Scientist: The target is ribonuclease H from Actinomycetes: MTAKYATTCGVCSDPISPGEEIARSGSRWAHSACASADPTAAPATAAPAKAAARRARPARPDMPAVEGALEVWTDGACSGNPGPGGWAWATRDGRQDSGGEFPTTNQRMEIRAALEAVRALQGPLVVVSDSTYVVNCFRDEWWKGWIARGWVTSARKPVVSRDLWEPLVTLVQDRGDVSFRWVKGHSGDEMNDLVDALAVEQSRAVAARG

The starting minibinder is: QETIFERRRRLYLAEFLRLRRLKNAVQARLDALQADPGDTSYRIMELYQEVDAYLMAFLAVWKLLLENKAEQNRAQ

Structure prediction before any mutation:
């Protein structure tokens, strides 16, 4: 609906001018966009969410193991998110690399870590990641739909972080010998702990630079 | 009297807080779908993309805050 009077948005506290689109957020008026975003006022007329969730398709099986593959652990970190971030990868035989970026996001650093690992390491490779975002892209083959639609999601929106996703997907596709395995983060895995520490160290280093 | 730098900071922080609320709502839905995994893979992808989109909008506002601070420092 359209505001008749000047008032104040109940969500963001910014002014609402006459003629702006408004909606209820609880007992107060808000900008239409702010009202739809209020996490406390989502009066979801929830269809029984349980019934809808039970009809979801089965998860895809893990990617096939590649014979003789080198395992590389990857991790991304970001303070504040968004904020200063770091990425890292490491192998059991002692190869590793890391770097920082500021400002960035945690999801971008997870993709970046995988990309840098695949760029740096030759031969059959298993990327071990605690990022379900990264792992599920390849396990559930989201990249096929993105390529088929010209890097647009099924929701008809441009794929976010395409600048990292497209090089990674292209490399993995071109090589044919890269697979992905999920590991639960912070579960006592020594290599996962190592790459976490390296990524955090890089995040702290770029924060100190400003 | 509010300076231009103070006004910009106030406006950018308000947008940051609005985006945080939007991201948190989508994150909560993503967390719920991951806890009950059924036939949800493309829905999970869409929610990840939406969270990523909000984080990228955060990043854009964060860059504006940094630029405003740098400009303020040079104006001293």
């Amino acid at each position: 609906m359209t505001a008749k009077y000047a008032t104040t948005c109940g969500v963001c506290s910014d002014p609402i001018s006459p003629g702006e689109e408004i909606a209820r957020s609880g007992s107060r008026w808000a900008h239409s966009a702010c009202a739809s975003a209020d996490p406390t006022a989502a009066p979801a007329t929830a269809a029984p969410a349980k019934a809808a969730a039970r009809r979801a398709r089965p998860a895809r099986p893990d990617m096939p193991a590649v014979e003789g593959a080198l395992e590389v652990w990857t991790d991304g970190a970001c303070s504040g998110n968004p904020g200063p971030g770091g990425w890292a990868w490491a192998t059991r035989d002692g190869r590793q690399d890391s770097g920082g970026e500021f400002p960035t996001t945690n999801q971008r650093m997870e993709i970046r870590a995988a990309l840098e690992a695949v760029r740096a390491l030759q031969g059959p490779l298993v990327v071990v990641s605690d990022s379900t975002y990264v792992v599920n892209c390849f396990r559930d083959e989201w990249w096929k739909g993105w390529i088929a639609r010209g890097w647009v999601t099924s929701a008809r929106k441009p794929v976010v972080s395409r600048d990292l996703w497209e090089p990674l997907v292209t490399l993995v596709q071109d090589r044919g010998d890269v697979s992905f395995r999920w590991v639960k983060g912070h579960s006592g895995d020594e290599m996962n702990d190592l790459v976490d520490a390296l990524a955090v160290e890089q995040s702290r280093a770029v924060a100190a630079r400003g | 009297q509010e300076t231009i730098f103070e006004r910009r900071r106030r406006l950018y922080l308000a947008e940051f807080l609005r985006l945080r609320r939007l991201k948190n709502a989508v994150q909560a839905r993503l967390d719920a779908l991951q806890a009950d995994p059924g036939d949800t893979s493309y829905r999970i992808m869409e929610l990840y993309q939406e969270v990523d989109a909000y984080l990228m909008a955060f990043l854009a506002v964060w860059k504006l805050l940094l630029e405003n601070k740098a400009e303020q420092n040079r104006a001293q």

Colleague: All structures and binding outcomes here are computed predictions, and none is a laboratory measurement.

Scientist: What happens on changing the binder's glutamine 49 to phenylalanine and valine 51 to histidine?

Colleague: The modelled interface deteriorates, so the starting design remains the incumbent. Gln49 hydrogen-bonds to the target's Tyr133 and Val160 backbone. Phenylalanine still touches target Thr153 and Val159 but cannot make those bonds, which may contribute. Binder position 51 only grazes the target either way.

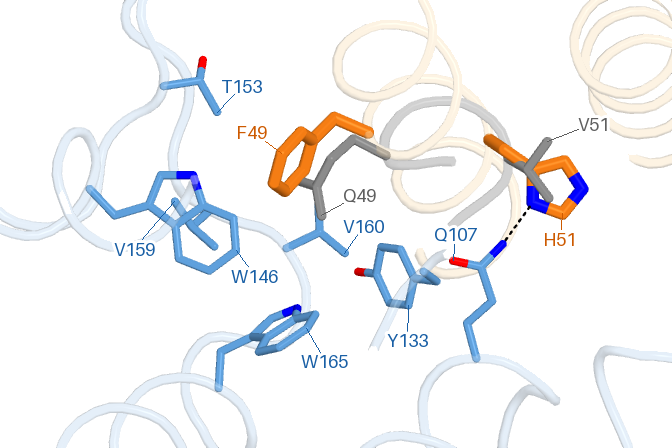
Glutamine 49 to phenylalanine and valine 51 to histidine near target Gln107, Tyr133 and Val160, with old side chains gray, new ones orange and target residues blue. Throughout, dashed lines are the polar contacts of just the one model drawn; the description keeps to bonds found in a majority of the models.

Scientist: And alanine 14 to leucine with phenylalanine 16 to aspartate?

Colleague: That is expected to reduce affinity, and neither is kept. The binder's Phe16 rests against target Pro82, whereas neither new residue holds a contact. Losing a ring that suits proline's nonpolar surface is a plausible cost.

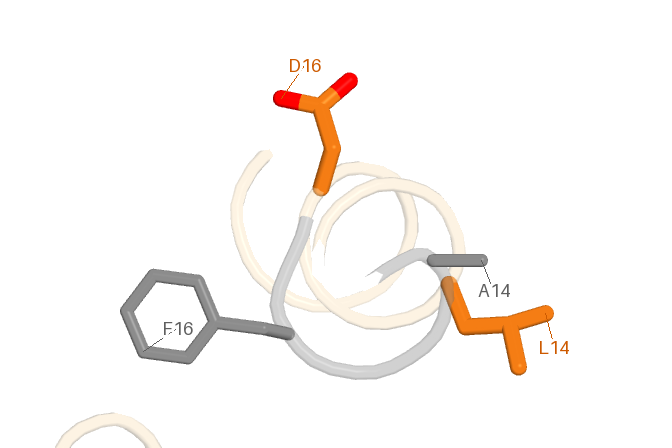
Alanine 14 to leucine and phenylalanine 16 to aspartate, with the old binder overlaid on the new pose.

Scientist: What about leucine 17 to arginine and phenylalanine 58 to glutamine?

Colleague: The modelled interface improves greatly, making this design the incumbent. Binder position 17 has no lasting contact before or after, and Gln58 lies against target Pro82 as phenylalanine did. The binder repositions, bringing its Tyr42 against target Ser154, but the contacts do not explain so large a gain.

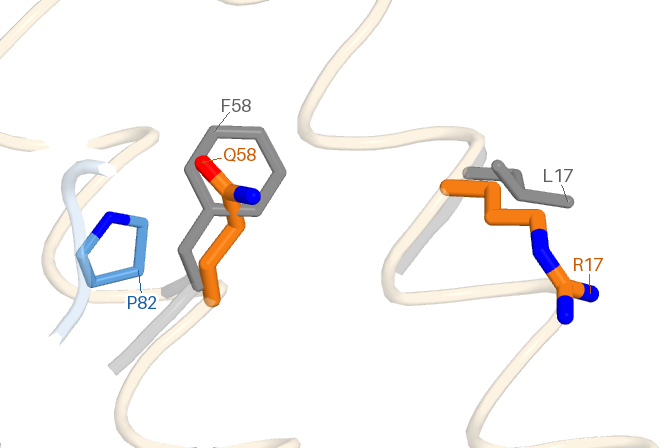
Leucine 17 to arginine and phenylalanine 58 to glutamine, with target Pro82.

Scientist: How do glutamine 49 to methionine and valine 51 to glutamine fare?

Colleague: Predicted affinity is essentially unchanged, so the incumbent stays. Met49 gives up glutamine's hydrogen bonds but nestles among target Tyr133, Trp146, Thr153, Val159 and Val160, while the binder's Gln51 gains a hydrogen bond to target Gln107. These gains may offset the loss.

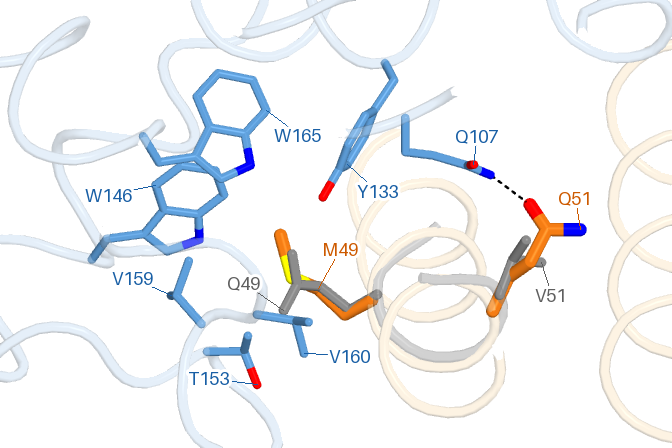
Glutamine 49 to methionine and valine 51 to glutamine near target Gln107, Tyr133 and Trp146.

Scientist: Suppose we change methionine 45 to leucine and methionine 56 to glutamate?

Colleague: The pair is predicted to destabilize the complex severely and is dropped. In the incumbent, Met45 contacts target Trp142, Trp146 and Thr153, and Met56 lies along target Arg108. Flexible methionine may fit these surfaces better, but the new design has no reliable placement from which to judge either substitution.

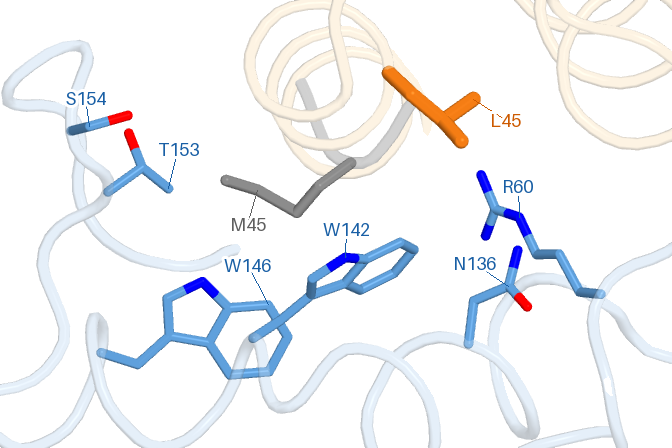
Methionine 45 to leucine, overlaid on the earlier pose near target Trp142 and Trp146.

Scientist: What of serine 41 to arginine with isoleucine 44 to histidine?

Colleague: The modelled interface deteriorates, and the incumbent stands. The binder's Ser41 hydrogen-bonds to target Asp140 and Trp142, and its Ile44 touches that tryptophan. Neither replacement maintains a contact. Arginine could in principle pair with aspartate, but may be too long here.

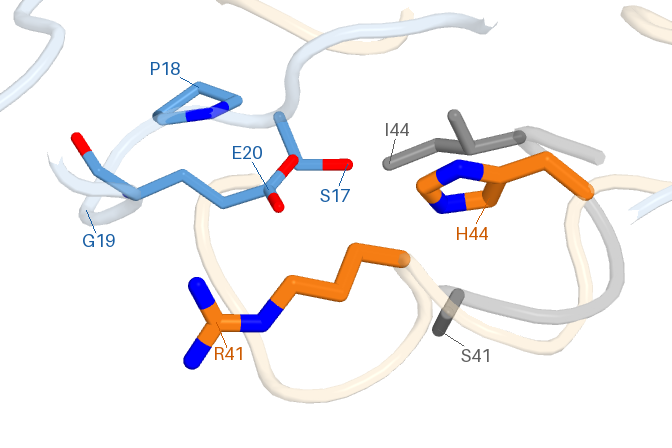
Serine 41 to arginine and isoleucine 44 to histidine, with target Ser17, Pro18, Gly19 and Glu20.

Scientist: And aspartate 39 to asparagine with tyrosine 42 to phenylalanine?

Colleague: Predicted stability stays level, so neither is adopted. The binder's loop position 39 has no persistent partner in either form. Phe42 meets target Ser154 as tyrosine did, suggesting that the hydroxyl adds little.

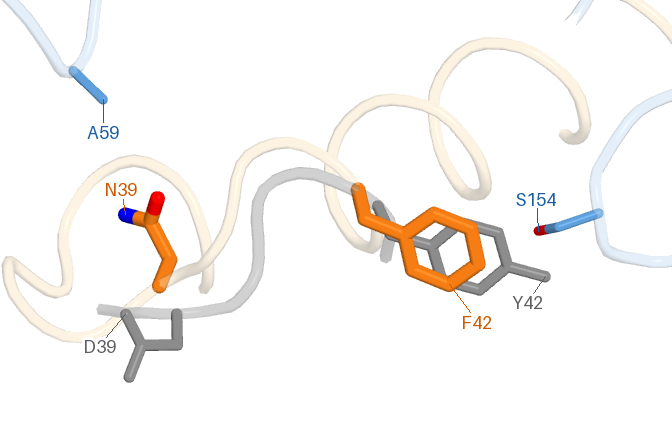
Aspartate 39 to asparagine and tyrosine 42 to phenylalanine, with target Ala59 and Ser154.

Scientist: What follows from methionine 45 to phenylalanine and aspartate 52 to leucine?

Colleague: They are expected to reduce affinity sharply and are discarded. The binder's Asp52 hydrogen-bonds to target Tyr133 and Ser161, which leucine's side chain cannot do. Phenylalanine might also crowd the target tryptophans that Met45 touches. No dependable binding arrangement emerges, so both explanations are tentative.

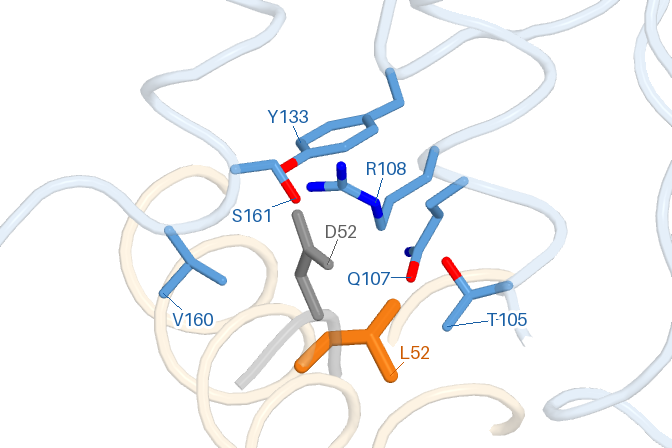
Aspartate 52 to leucine, overlaid on the earlier pose near target Tyr133 and Ser161.

Scientist: How about aspartate 52 to isoleucine with alanine 53 to serine?

Colleague: This is predicted to destabilize the complex greatly, leaving the incumbent in place. Again the binder cannot be positioned with confidence. Its Ala53 only brushes target Val160, so losing aspartate's hydrogen bonds seems the likelier cause.

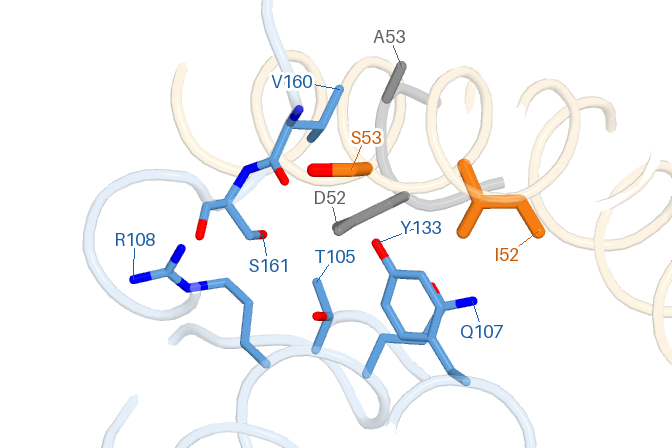
Aspartate 52 to isoleucine and alanine 53 to serine, overlaid on the earlier pose near target Tyr133, Val160 and Ser161.

Scientist: And tyrosine 42 to asparagine with tyrosine 48 to glutamine?

Colleague: These are expected to enhance affinity, and both enter the incumbent. Asn42 hydrogen-bonds to target Ser154, which tyrosine merely touched. Gln48 stays against target Tyr133 but gives up contacts with target Thr132 and Trp142. As the binder resettles, its Arg9 forms a salt bridge with target Glu20, and its Arg20 bonds to the target's Cys12 backbone. Either substitution could be responsible.

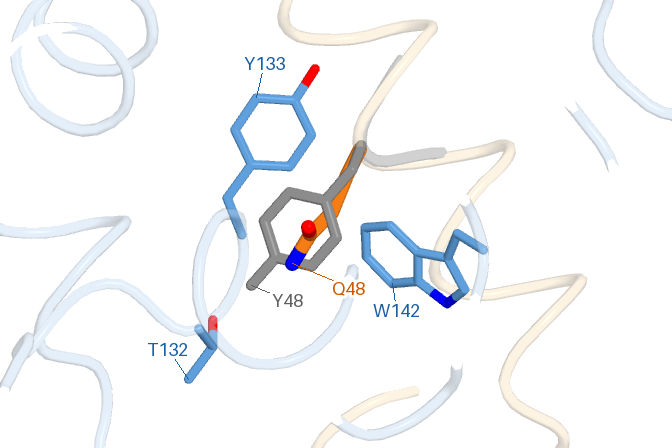
Tyrosine 48 to glutamine beside target Thr132, Tyr133 and Trp142.

Scientist: What do arginine 20 to lysine and glutamine 48 to phenylalanine do?

Colleague: The modelled interface deteriorates markedly, so neither is retained. The binder's Arg20 bonds to the backbone of target Cys12 and Ser13 and pairs with target Asp14. Lysine keeps the charge but none of these contacts, perhaps because it lacks arginine's broad hydrogen-bonding group. Phe48 adds contact with target Thr132, but the binder moves and its Phe16 leaves target Pro15 and Pro82.

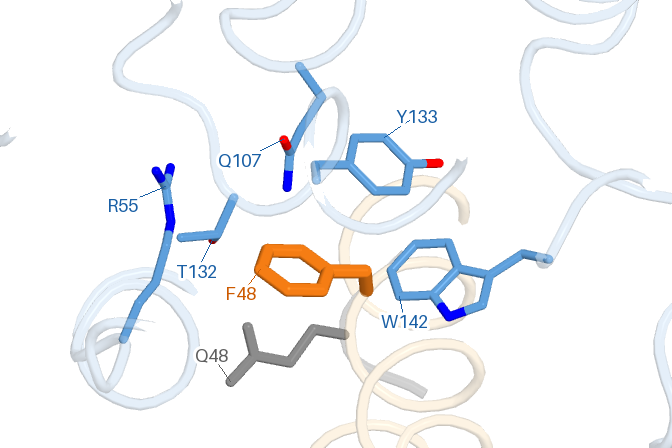
Glutamine 48 to phenylalanine near target Gln107, Thr132 and Tyr133.

Scientist: What about glutamine 48 to isoleucine and leucine 66 to phenylalanine?

Colleague: They are expected to reduce affinity greatly, and the incumbent holds. Ile48 touches target Gln107 as well as Tyr133, while Phe66 loses leucine's faint contacts. The binder's Arg9 and Phe16 lose their partners, so the damage may come through displacement of its first helix.

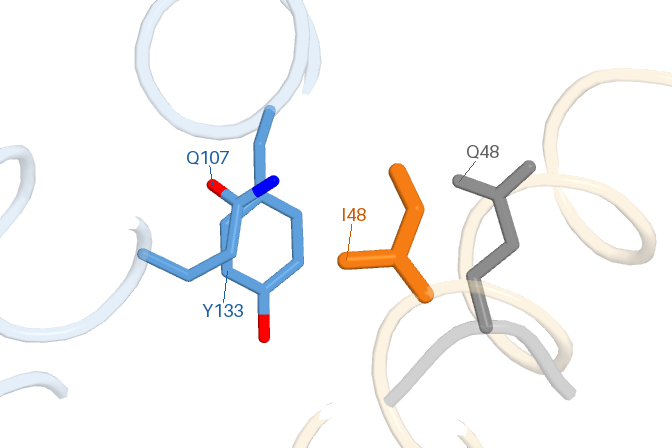
Glutamine 48 to isoleucine beside target Gln107 and Tyr133.

Scientist: And aspartate 52 to leucine with lysine 69 to arginine?

Colleague: Strong destabilization is predicted, and both are set aside. The binder's Lys69 lies against target Ser17, Pro18 and Gly19, but without a trustworthy pose arginine's contacts are unknown. Since arginine preserves the charge, suspicion falls on losing Asp52's bonds to target Tyr133 and Ser161.

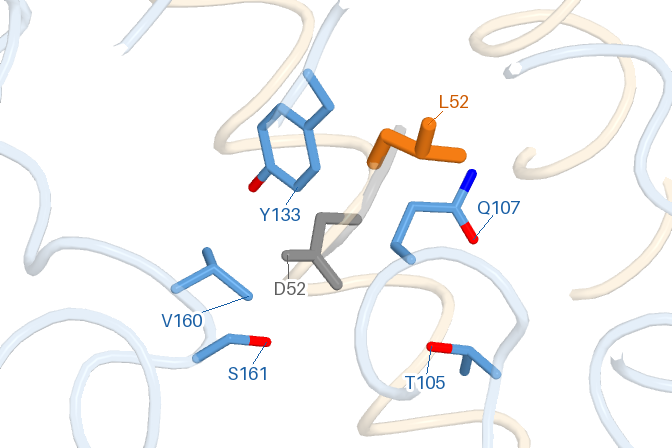
Aspartate 52 to leucine, overlaid on the earlier pose near target Gln107, Tyr133 and Ser161.

Scientist: Suppose we change glutamine 48 to phenylalanine and aspartate 52 to glutamate?

Colleague: The modelled interface deteriorates severely, so the incumbent is unchanged. Glu52 hydrogen-bonds to target Thr105 instead of Tyr133 and Ser161, suggesting that length matters as well as charge. Phe48 reaches target Trp142, but the binder's Arg9 and Phe16 again lose contacts, and either substitution may contribute.

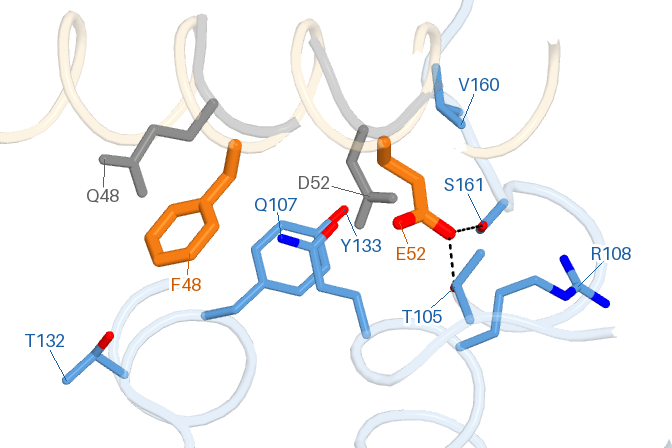
Glutamine 48 to phenylalanine and aspartate 52 to glutamate near target Thr105, Tyr133 and Ser161.

Scientist: How do aspartate 39 to alanine and leucine 59 to valine fare?

Colleague: They are predicted to stabilize the complex, and both are kept. Asp39 had no regular partner, whereas Ala39 makes a backbone hydrogen bond to target Arg57. The smaller Val59 retains leucine's contacts with target Pro103 and Thr104 and adds Pro82. The binder's Trp62 also gains target Pro103, though its Glu46 loses target Ala155. A snugger fit at the prolines may help, but the two effects cannot be separated.

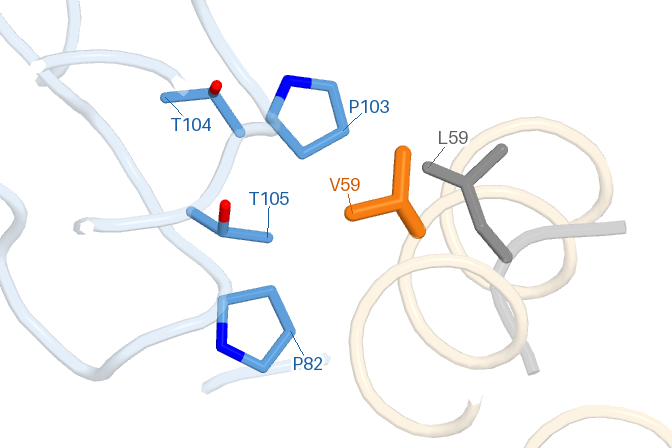
Leucine 59 to valine beside target Pro82, Pro103, Thr104 and Thr105.

Scientist: Which design is best overall?

Colleague: This one, carrying Arg17, Ala39, Asn42, Gln48, Gln58 and Val59. Together they are expected to enhance affinity greatly over the start. Its sequence is: QETIFERRRRLYLAEFRRLRRLKNAVQARLDALQADPGATSNRIMELQQEVDAYLMAQVAVWKLLLENKAEQNRAQ

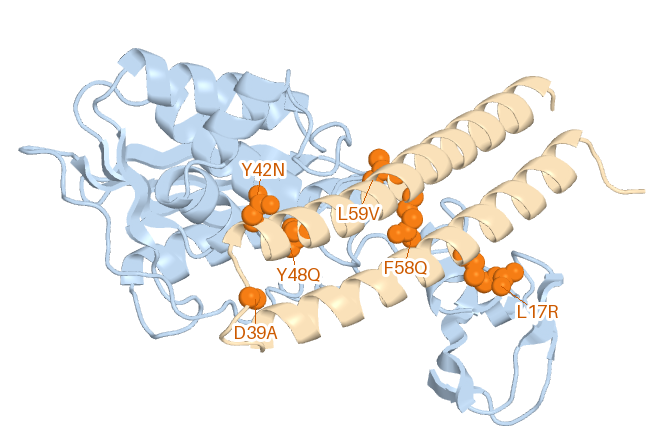
The whole final complex, with the target pale blue, the binder pale orange and side chains that differ from the start as orange spheres.

Scientist: What does this target want from a binder?

Colleague: The predictions favor a polar center on the binder's second helix, with Asp52 and Gln49 hydrogen-bonding to target Tyr133 and Gln48 alongside. Methionine is tolerated at 49 when paired with Gln51.

On one side, they favor small, polar Ser41 at target Asp140 and Trp142, and flexible Met45 against target Trp142 and Trp146. On the other, nonpolar Val59 and Trp62 cover target Pro82 and Pro103. The first helix adds aromatic Phe16 against target Pro82 and, in the final model, positively charged Arg17 paired with target Asp14.

They disfavor leucine, isoleucine or glutamate at binder position 52, phenylalanine or isoleucine at 48, and designs that replace Phe16, Arg20, Ser41 or Met45. Every substitution comes paired with another, so these preferences remain inferences.